# Substitutions in a minibinder against a DUF4390 domain-containing protein

The surface covered by the binder, on the DUF4390 domain-containing protein from Methylogaea oryzae, combines a polar stretch of helix and loop, a strand with its adjoining loop, and a hydrophobic, proline-rich patch. The starting design, a 90-residue minibinder, meets it mainly through helix 1, with additional contacts from helix 3. All structures and effects on binding are computational predictions, not measurements.

Target sequence: MAKGLLALALLFNTALGWAASAEFTVLDARLQLQKDGYSLSADIDYRLPPAVREALGNSVPITLVVQLKVKRERRLLWEETVLNEYVRYRLRYHALSKLYQIQQEGIGGSRNFATLDAAVQALGSIRQLSIASADRFMLGITYKAGVRAYLDFEALPLPLRSVAYLNPQWHLDSPWYRWNFAE

Starting design: SEAEEIALSNLNQATFIVKFVIKLLEKQFPDNPKLIAIAKKKLLAVLEEFEASNKDDAAFESFADKIQEALIEAFEQYAEDEAAAEAEEN

Each mutant is built on the current lead, initially the starting design, and compared with it. Substitutions always refer to the binder.

## 1. S9T and F75W

This mutant underperforms in silico. Binder Ser9 hydrogen-bonds to the backbone of target Ala95, whereas the branched Thr9 only grazes target Ser59 and Arg92. In helix 3, Trp75 trades target Leu8 for Leu6 and Leu10. The pose shifts, and binder Glu5 loses its bonds to the target backbone at Ala95 and Leu96, a loss that contacts gained elsewhere apparently do not offset.

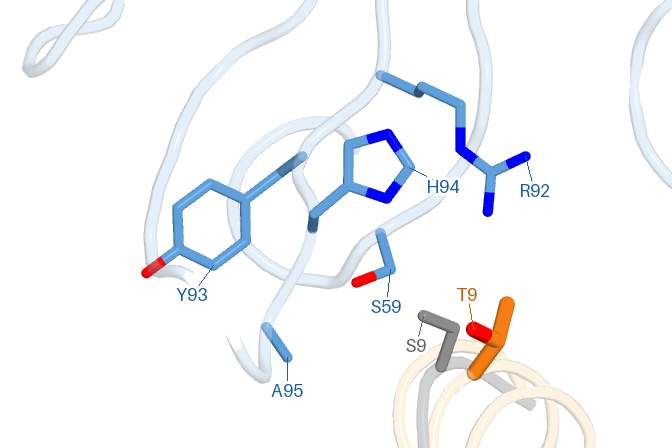
S9T beside target Ser59, Arg92 and Ala95, with the old side chain in gray, the new one in orange and target residues in blue. Only one of the repeated predictions is pictured each time, with dashes for its possible hydrogen bonds; the text follows the consensus of the predictions, so the two can differ.

## 2. I72M and E76S

The pair is computed to be neutral, and the current lead stays. Neither isoleucine nor methionine at binder position 72 engages the target steadily. Ser76 gives up the contact of Glu76 with target Met1, which therefore seems dispensable.

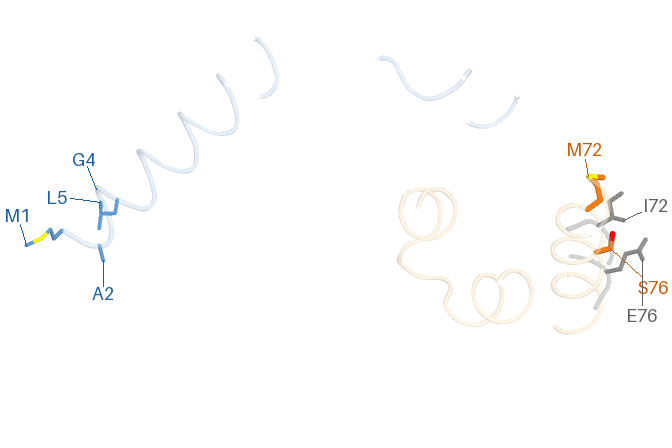
I72M and E76S with target Met1, Ala2, Gly4 and Leu5.

## 3. E4A and E5Q

With these substitutions the modelled interface deteriorates. Binder position 4 only brushes target Leu96 in either form. Glu5, however, hydrogen-bonds to the target backbone from Ala95 to Ser97 and to the Ser97 side chain. Gln5 bonds to target His94 instead, and binder Ser9 loses its bond as well. A carboxylate is probably the better acceptor for this loop's backbone NH groups.

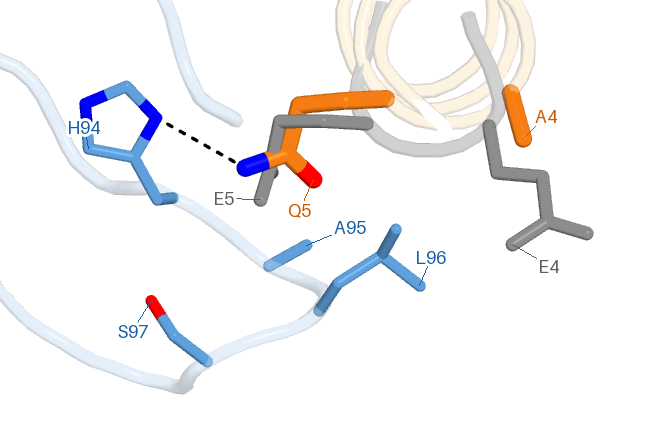
E5Q and E4A beside target His94, Ala95, Leu96 and Ser97.

## 4. N12A and I17M

The combination is computed to be unfavorable. Binder Ala12 still touches target Asn58, as Asn12 does. Ile17 rests on target Pro157 and Pro159, but the more flexible Met17 retains only Pro159. Reduced coverage of the prolines may be the cost, although the substitutions are not separated.

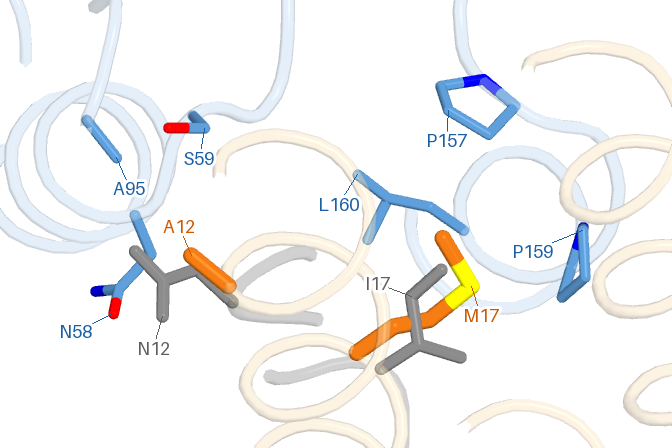
I17M and N12A with target Asn58, Pro157 and Pro159.

## 5. N12K, A64L and L71I

This mutant outperforms the starting design in silico and becomes the current lead. In helix 3, Ala64 hardly reaches target Pro159, while Leu64 lies against both Pro157 and Pro159, a natural match for their nonpolar rings. Binder Lys12 keeps the contact with target Asn58, and Ile71 makes only marginal contact. Binder Ile17 also gains target Leu160, and binder Leu24 gains target Thr14. Fuller hydrophobic packing is a plausible cause, but the credit belongs to the set.

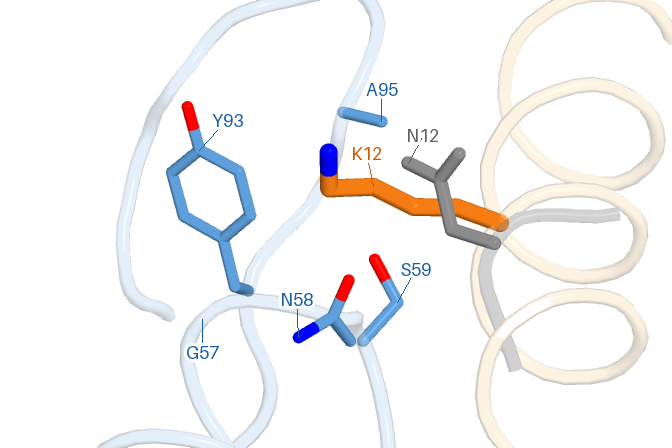
N12K near target Gly57, Asn58, Tyr93 and Ala95.

## 6. E5D, V21I and F29L

The modelled interface is about as good as before, so the current lead is retained. Binder Asp5 reproduces the hydrogen bonds of Glu5, supporting the idea that charge matters more than length here. Ile21 sits more fully on target Pro159 than Val21, but binder Ile17 loses Pro157, and Leu29 drops the contact of Phe29 with target Leu10.

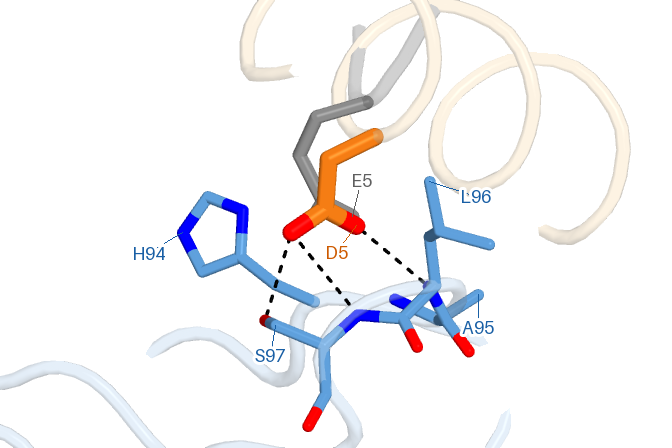
E5D beside the target segment from His94 to Ser97.

## 7. S9A, F16M and I67K

Here the modelled interface deteriorates sharply, and the binder adopts a different pose. Ala9 lacks the hydroxyl that bonds to target Ala95. The ring of binder Phe16 spans target Glu54, Ala55, Asn58, Val60 and Leu160, whereas Met16 meets only Asn58 and Ala95. Lys67 puts a charge where Ile67 touched target Pro159, and that contact disappears. Any of these losses could contribute.

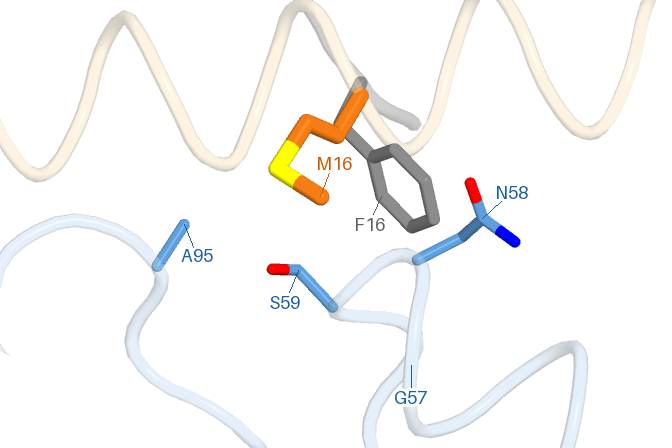
F16M near target Asn58 and Ala95, with the old binder superimposed on the new pose.

## 8. L24H and E76Q

These substitutions are computed to be favorable, and both enter the current lead. Binder Leu24 touches target Leu11, Thr14 and Val163, and the more polar His24 keeps only Val163. Position 76 has no stable partner before or after. Binder Gln68 gains target Pro159, while Phe16 loses target Leu160 and Phe75 loses target Ala7. The contacts do not readily explain the improvement.

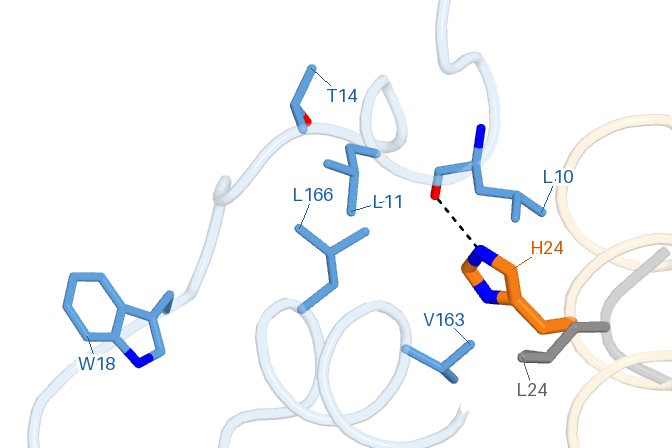
L24H among target Leu11, Thr14, Val163 and Leu166.

## 9. K12R and I67L

In silico, this mutant performs on a par with the current lead and is not adopted. Binder Arg12 exchanges the contact with target Asn58 for a backbone hydrogen bond to Gly57 and packing against Ala95. Leu67 covers target Pro159 as Ile67 does. Both substitutions preserve side-chain character, and the added hydrogen bonding brings no evident net gain.

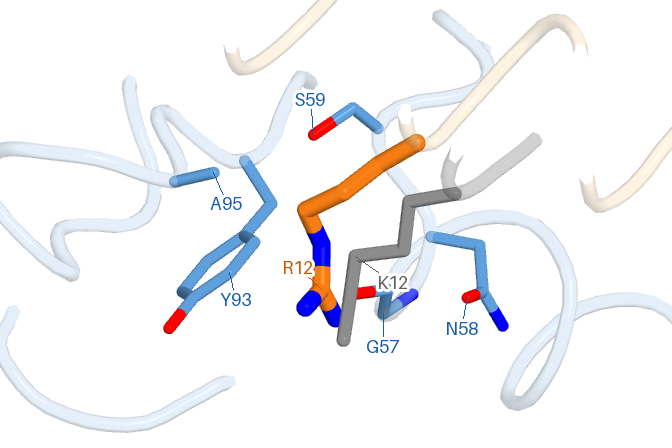
K12R near target Gly57, Asn58 and Ala95.

## 10. K12N and Q68N

The shorter side chains underperform in silico. Binder Asn12 still meets target Asn58, and Asn68 still meets target Leu158 and Pro159. Elsewhere, binder Asn10 loses a hydrogen bond to target Arg92, while His24 gains target Leu166. Since the substituted positions keep their partners, the cause is uncertain, though the result fits a preference for a long, basic residue at position 12.

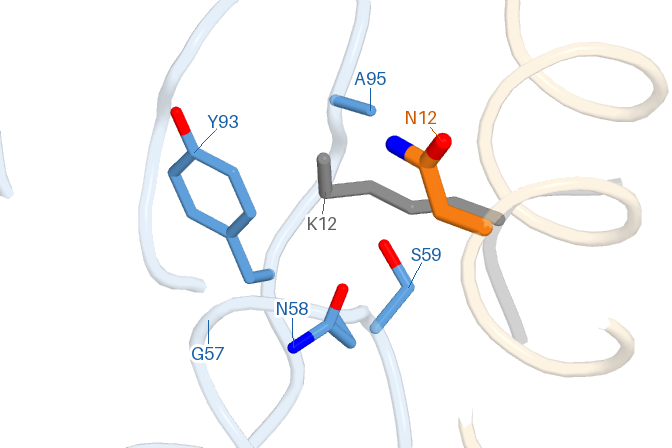
K12N near target Gly57, Asn58 and Ser59.

## 11. L64F and Q68M

This pair is computed to be strongly unfavorable. Binder Phe64 touches the same target prolines as Leu64, and Met68 retains target Pro159 but loses Leu158. These modest differences hardly account for so large a decline. The aromatic ring may fit poorly, or the glutamine amide may be missed.

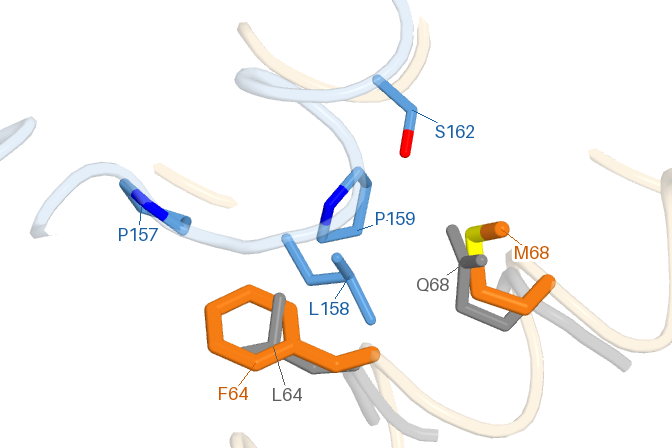
Q68M and L64F against target Pro157, Leu158, Pro159 and Ser162.

## 12. E5H, F20Y and F75W

The mutant underperforms by a wide margin in silico. Binder His5 keeps target Leu96 but none of the hydrogen bonds of Glu5, and binder Ser9 and Asn10 lose theirs too. Tyr20 adds hydrogen bonds to target Asn167 and Trp170, and Trp75 reaches target Leu6. As with mutant 3, loss of the carboxylate is a likely cause, although F75W also appears in the unfavorable mutant 1.

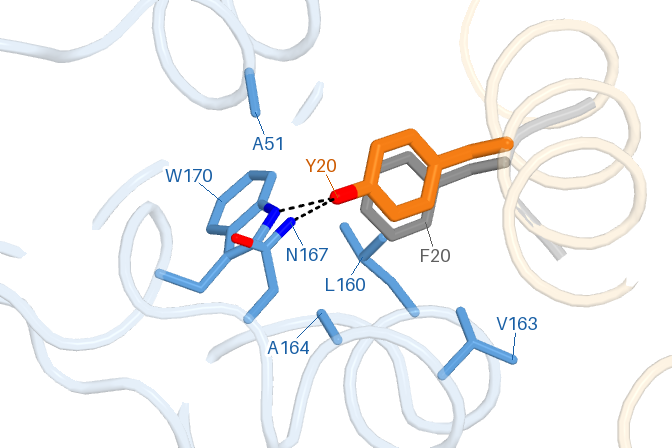
F20Y with target Leu160, Val163, Asn167 and Trp170.

## 13. F29V and Q76D

The computed effect is negligible, and the current lead stands. Binder position 29, in a loop, and position 76, in helix 3, have no persistent target contact before or after substitution, which probably explains their tolerance.

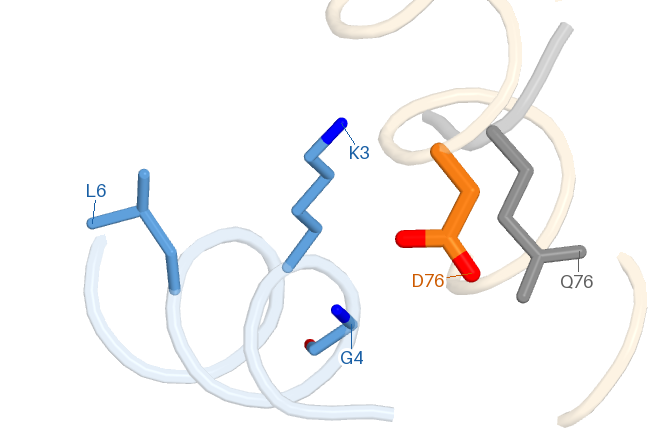
Q76D with target Lys3, Gly4 and Leu6.

## 14. L8E and F16Y

The modelled interface neither improves nor deteriorates appreciably, and neither substitution is kept. Binder Glu8 lies against target Ala95 and Leu96 as Leu8 does, presumably through its methylene groups. Tyr16 preserves the contacts of Phe16 with target Glu54, Ala55, Asn58 and Val60, suggesting that either aromatic ring serves.

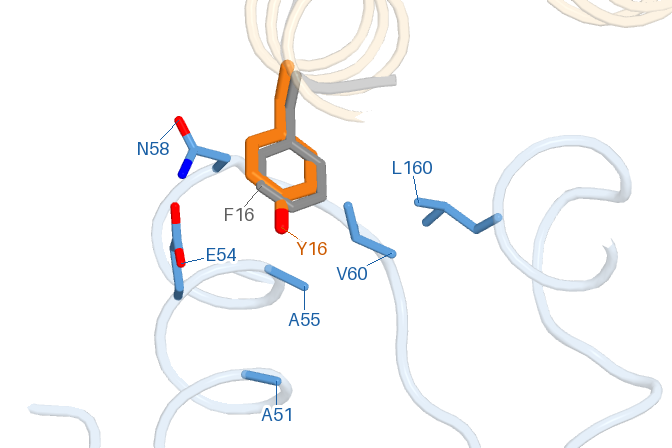
F16Y against target Glu54, Ala55, Asn58 and Val60.

## 15. F20V and Q28I

With this pair the modelled interface improves, and the mutant becomes the current lead. Binder Val20 retains the contacts of Phe20 with target Leu160 and Val163. Gln28 only skims target Leu11, and Ile28 has no steady partner. A compact side chain may settle more easily on the aliphatic patch, but the contacts do not establish which substitution helps.

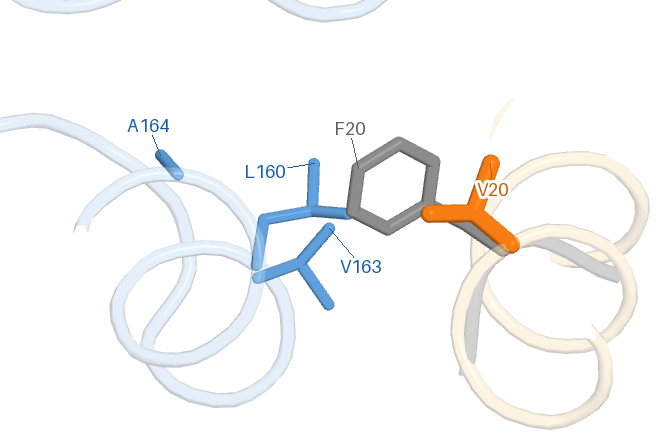
F20V against target Leu160, Val163 and Ala164.

## 16. K19R and A58E

This mutant roughly matches the current lead in silico and does not replace it. Binder Arg19, positively charged like Lys19, maintains the salt bridge to target Glu54. Binder position 58, in helix 3, makes no lasting contact as either alanine or glutamate.

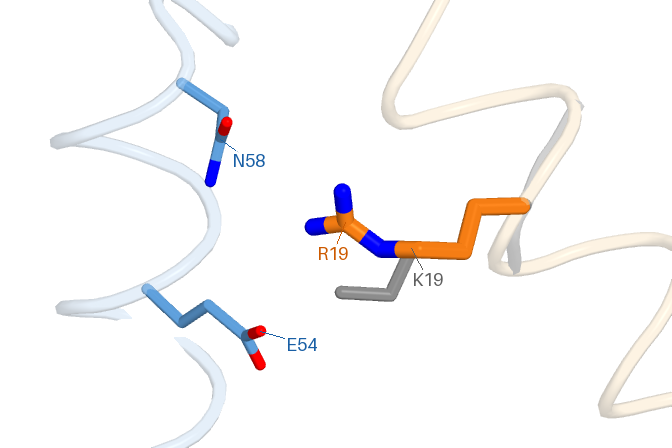
K19R with target Glu54 and Asn58, the old binder superimposed on the new pose.

## 17. E4A and K19R

The substitutions are computed to be neutral and are not carried forward. Binder Arg19 again pairs with target Glu54, and Ala4, like Glu4, scarcely meets target Leu96. The tolerance of E4A here points to E5Q as the likelier liability in mutant 3.

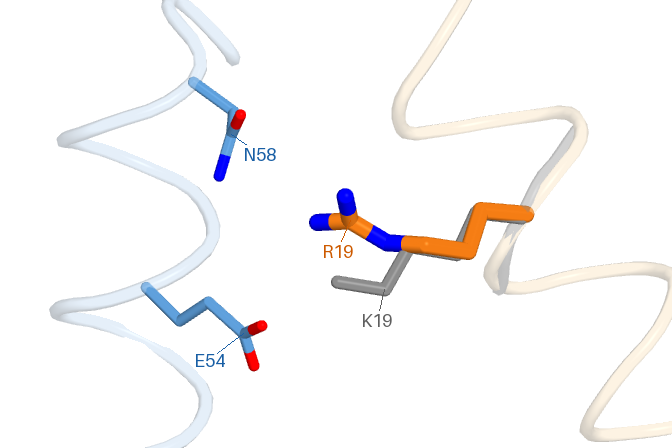
K19R beside target Glu54 and Asn58.

## 18. K12L and L64W

The modelled interface deteriorates severely. Binder Leu12 still touches target Asn58, and Trp64 still touches target Pro157 and Pro159. However, binder Ile17 loses Pro157, and the hydrogen bonds from Ser9 to target Ala95 and from Asn10 to target Arg92 disappear. Together with mutant 11, this suggests that a bulky aromatic at position 64 disturbs the seating of the binder, though loss of the lysine may also matter.

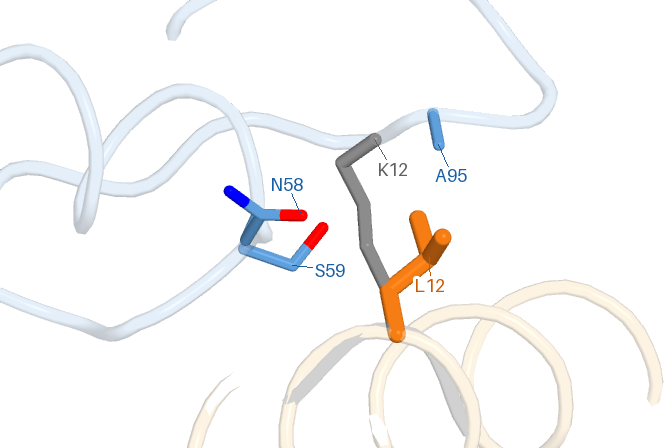
K12L near target Asn58, Ser59 and Ala95, with the old binder superimposed on the new pose.

## Final design and target preferences

The best design overall is mutant 15, which carries N12K, F20V, L24H, Q28I, A64L, L71I and E76Q. It far outperforms the starting design in silico, and its interface is predicted with confidence.

Final design: SEAEEIALSNLKQATFIVKVVIKHLEKIFPDNPKLIAIAKKKLLAVLEEFEASNKDDAAFESFLDKIQEAIIEAFQQYAEDEAAAEAEEN

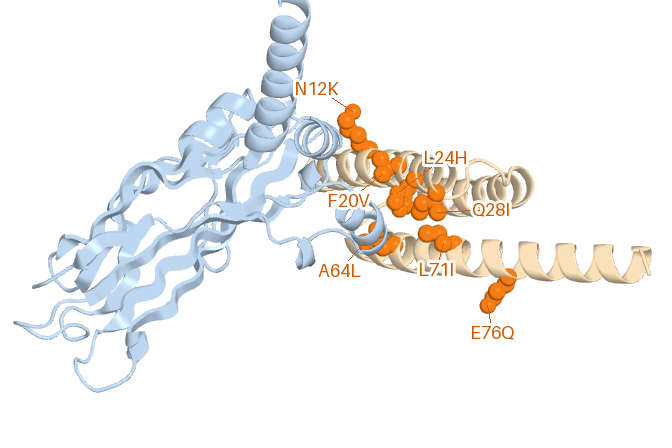
The final complex, with the target in pale blue, the binder in pale orange and side chains that differ from the start as orange spheres.

Because the substitutions were made in groups, preferences at single positions are inferences. At the target loop from Ala95 to Ser97, the predictions favor a carboxylate at binder position 5 and serine at 9, with Asn10 bonding to nearby target Arg92. Around target Glu54 and Asn58, they favor lysine or arginine at binder positions 12 and 19 and an aromatic ring at 16, alongside the backbone hydrogen bond from binder Gln13 to target Asn58.

The target's hydrophobic patch, from Pro157 to Leu166, is best served in the models by small or medium aliphatic residues: binder Ile17, Val20, Leu64 and isoleucine or leucine at 67, bordered by His24 and Gln68. The predictions argue against removing the carboxylate at 5, replacing Ser9 or the ring at 16, and placing an aromatic at 64 or a charge at 67. Additional contacts elsewhere do not appear to compensate for lost hydrogen bonds to the target loop.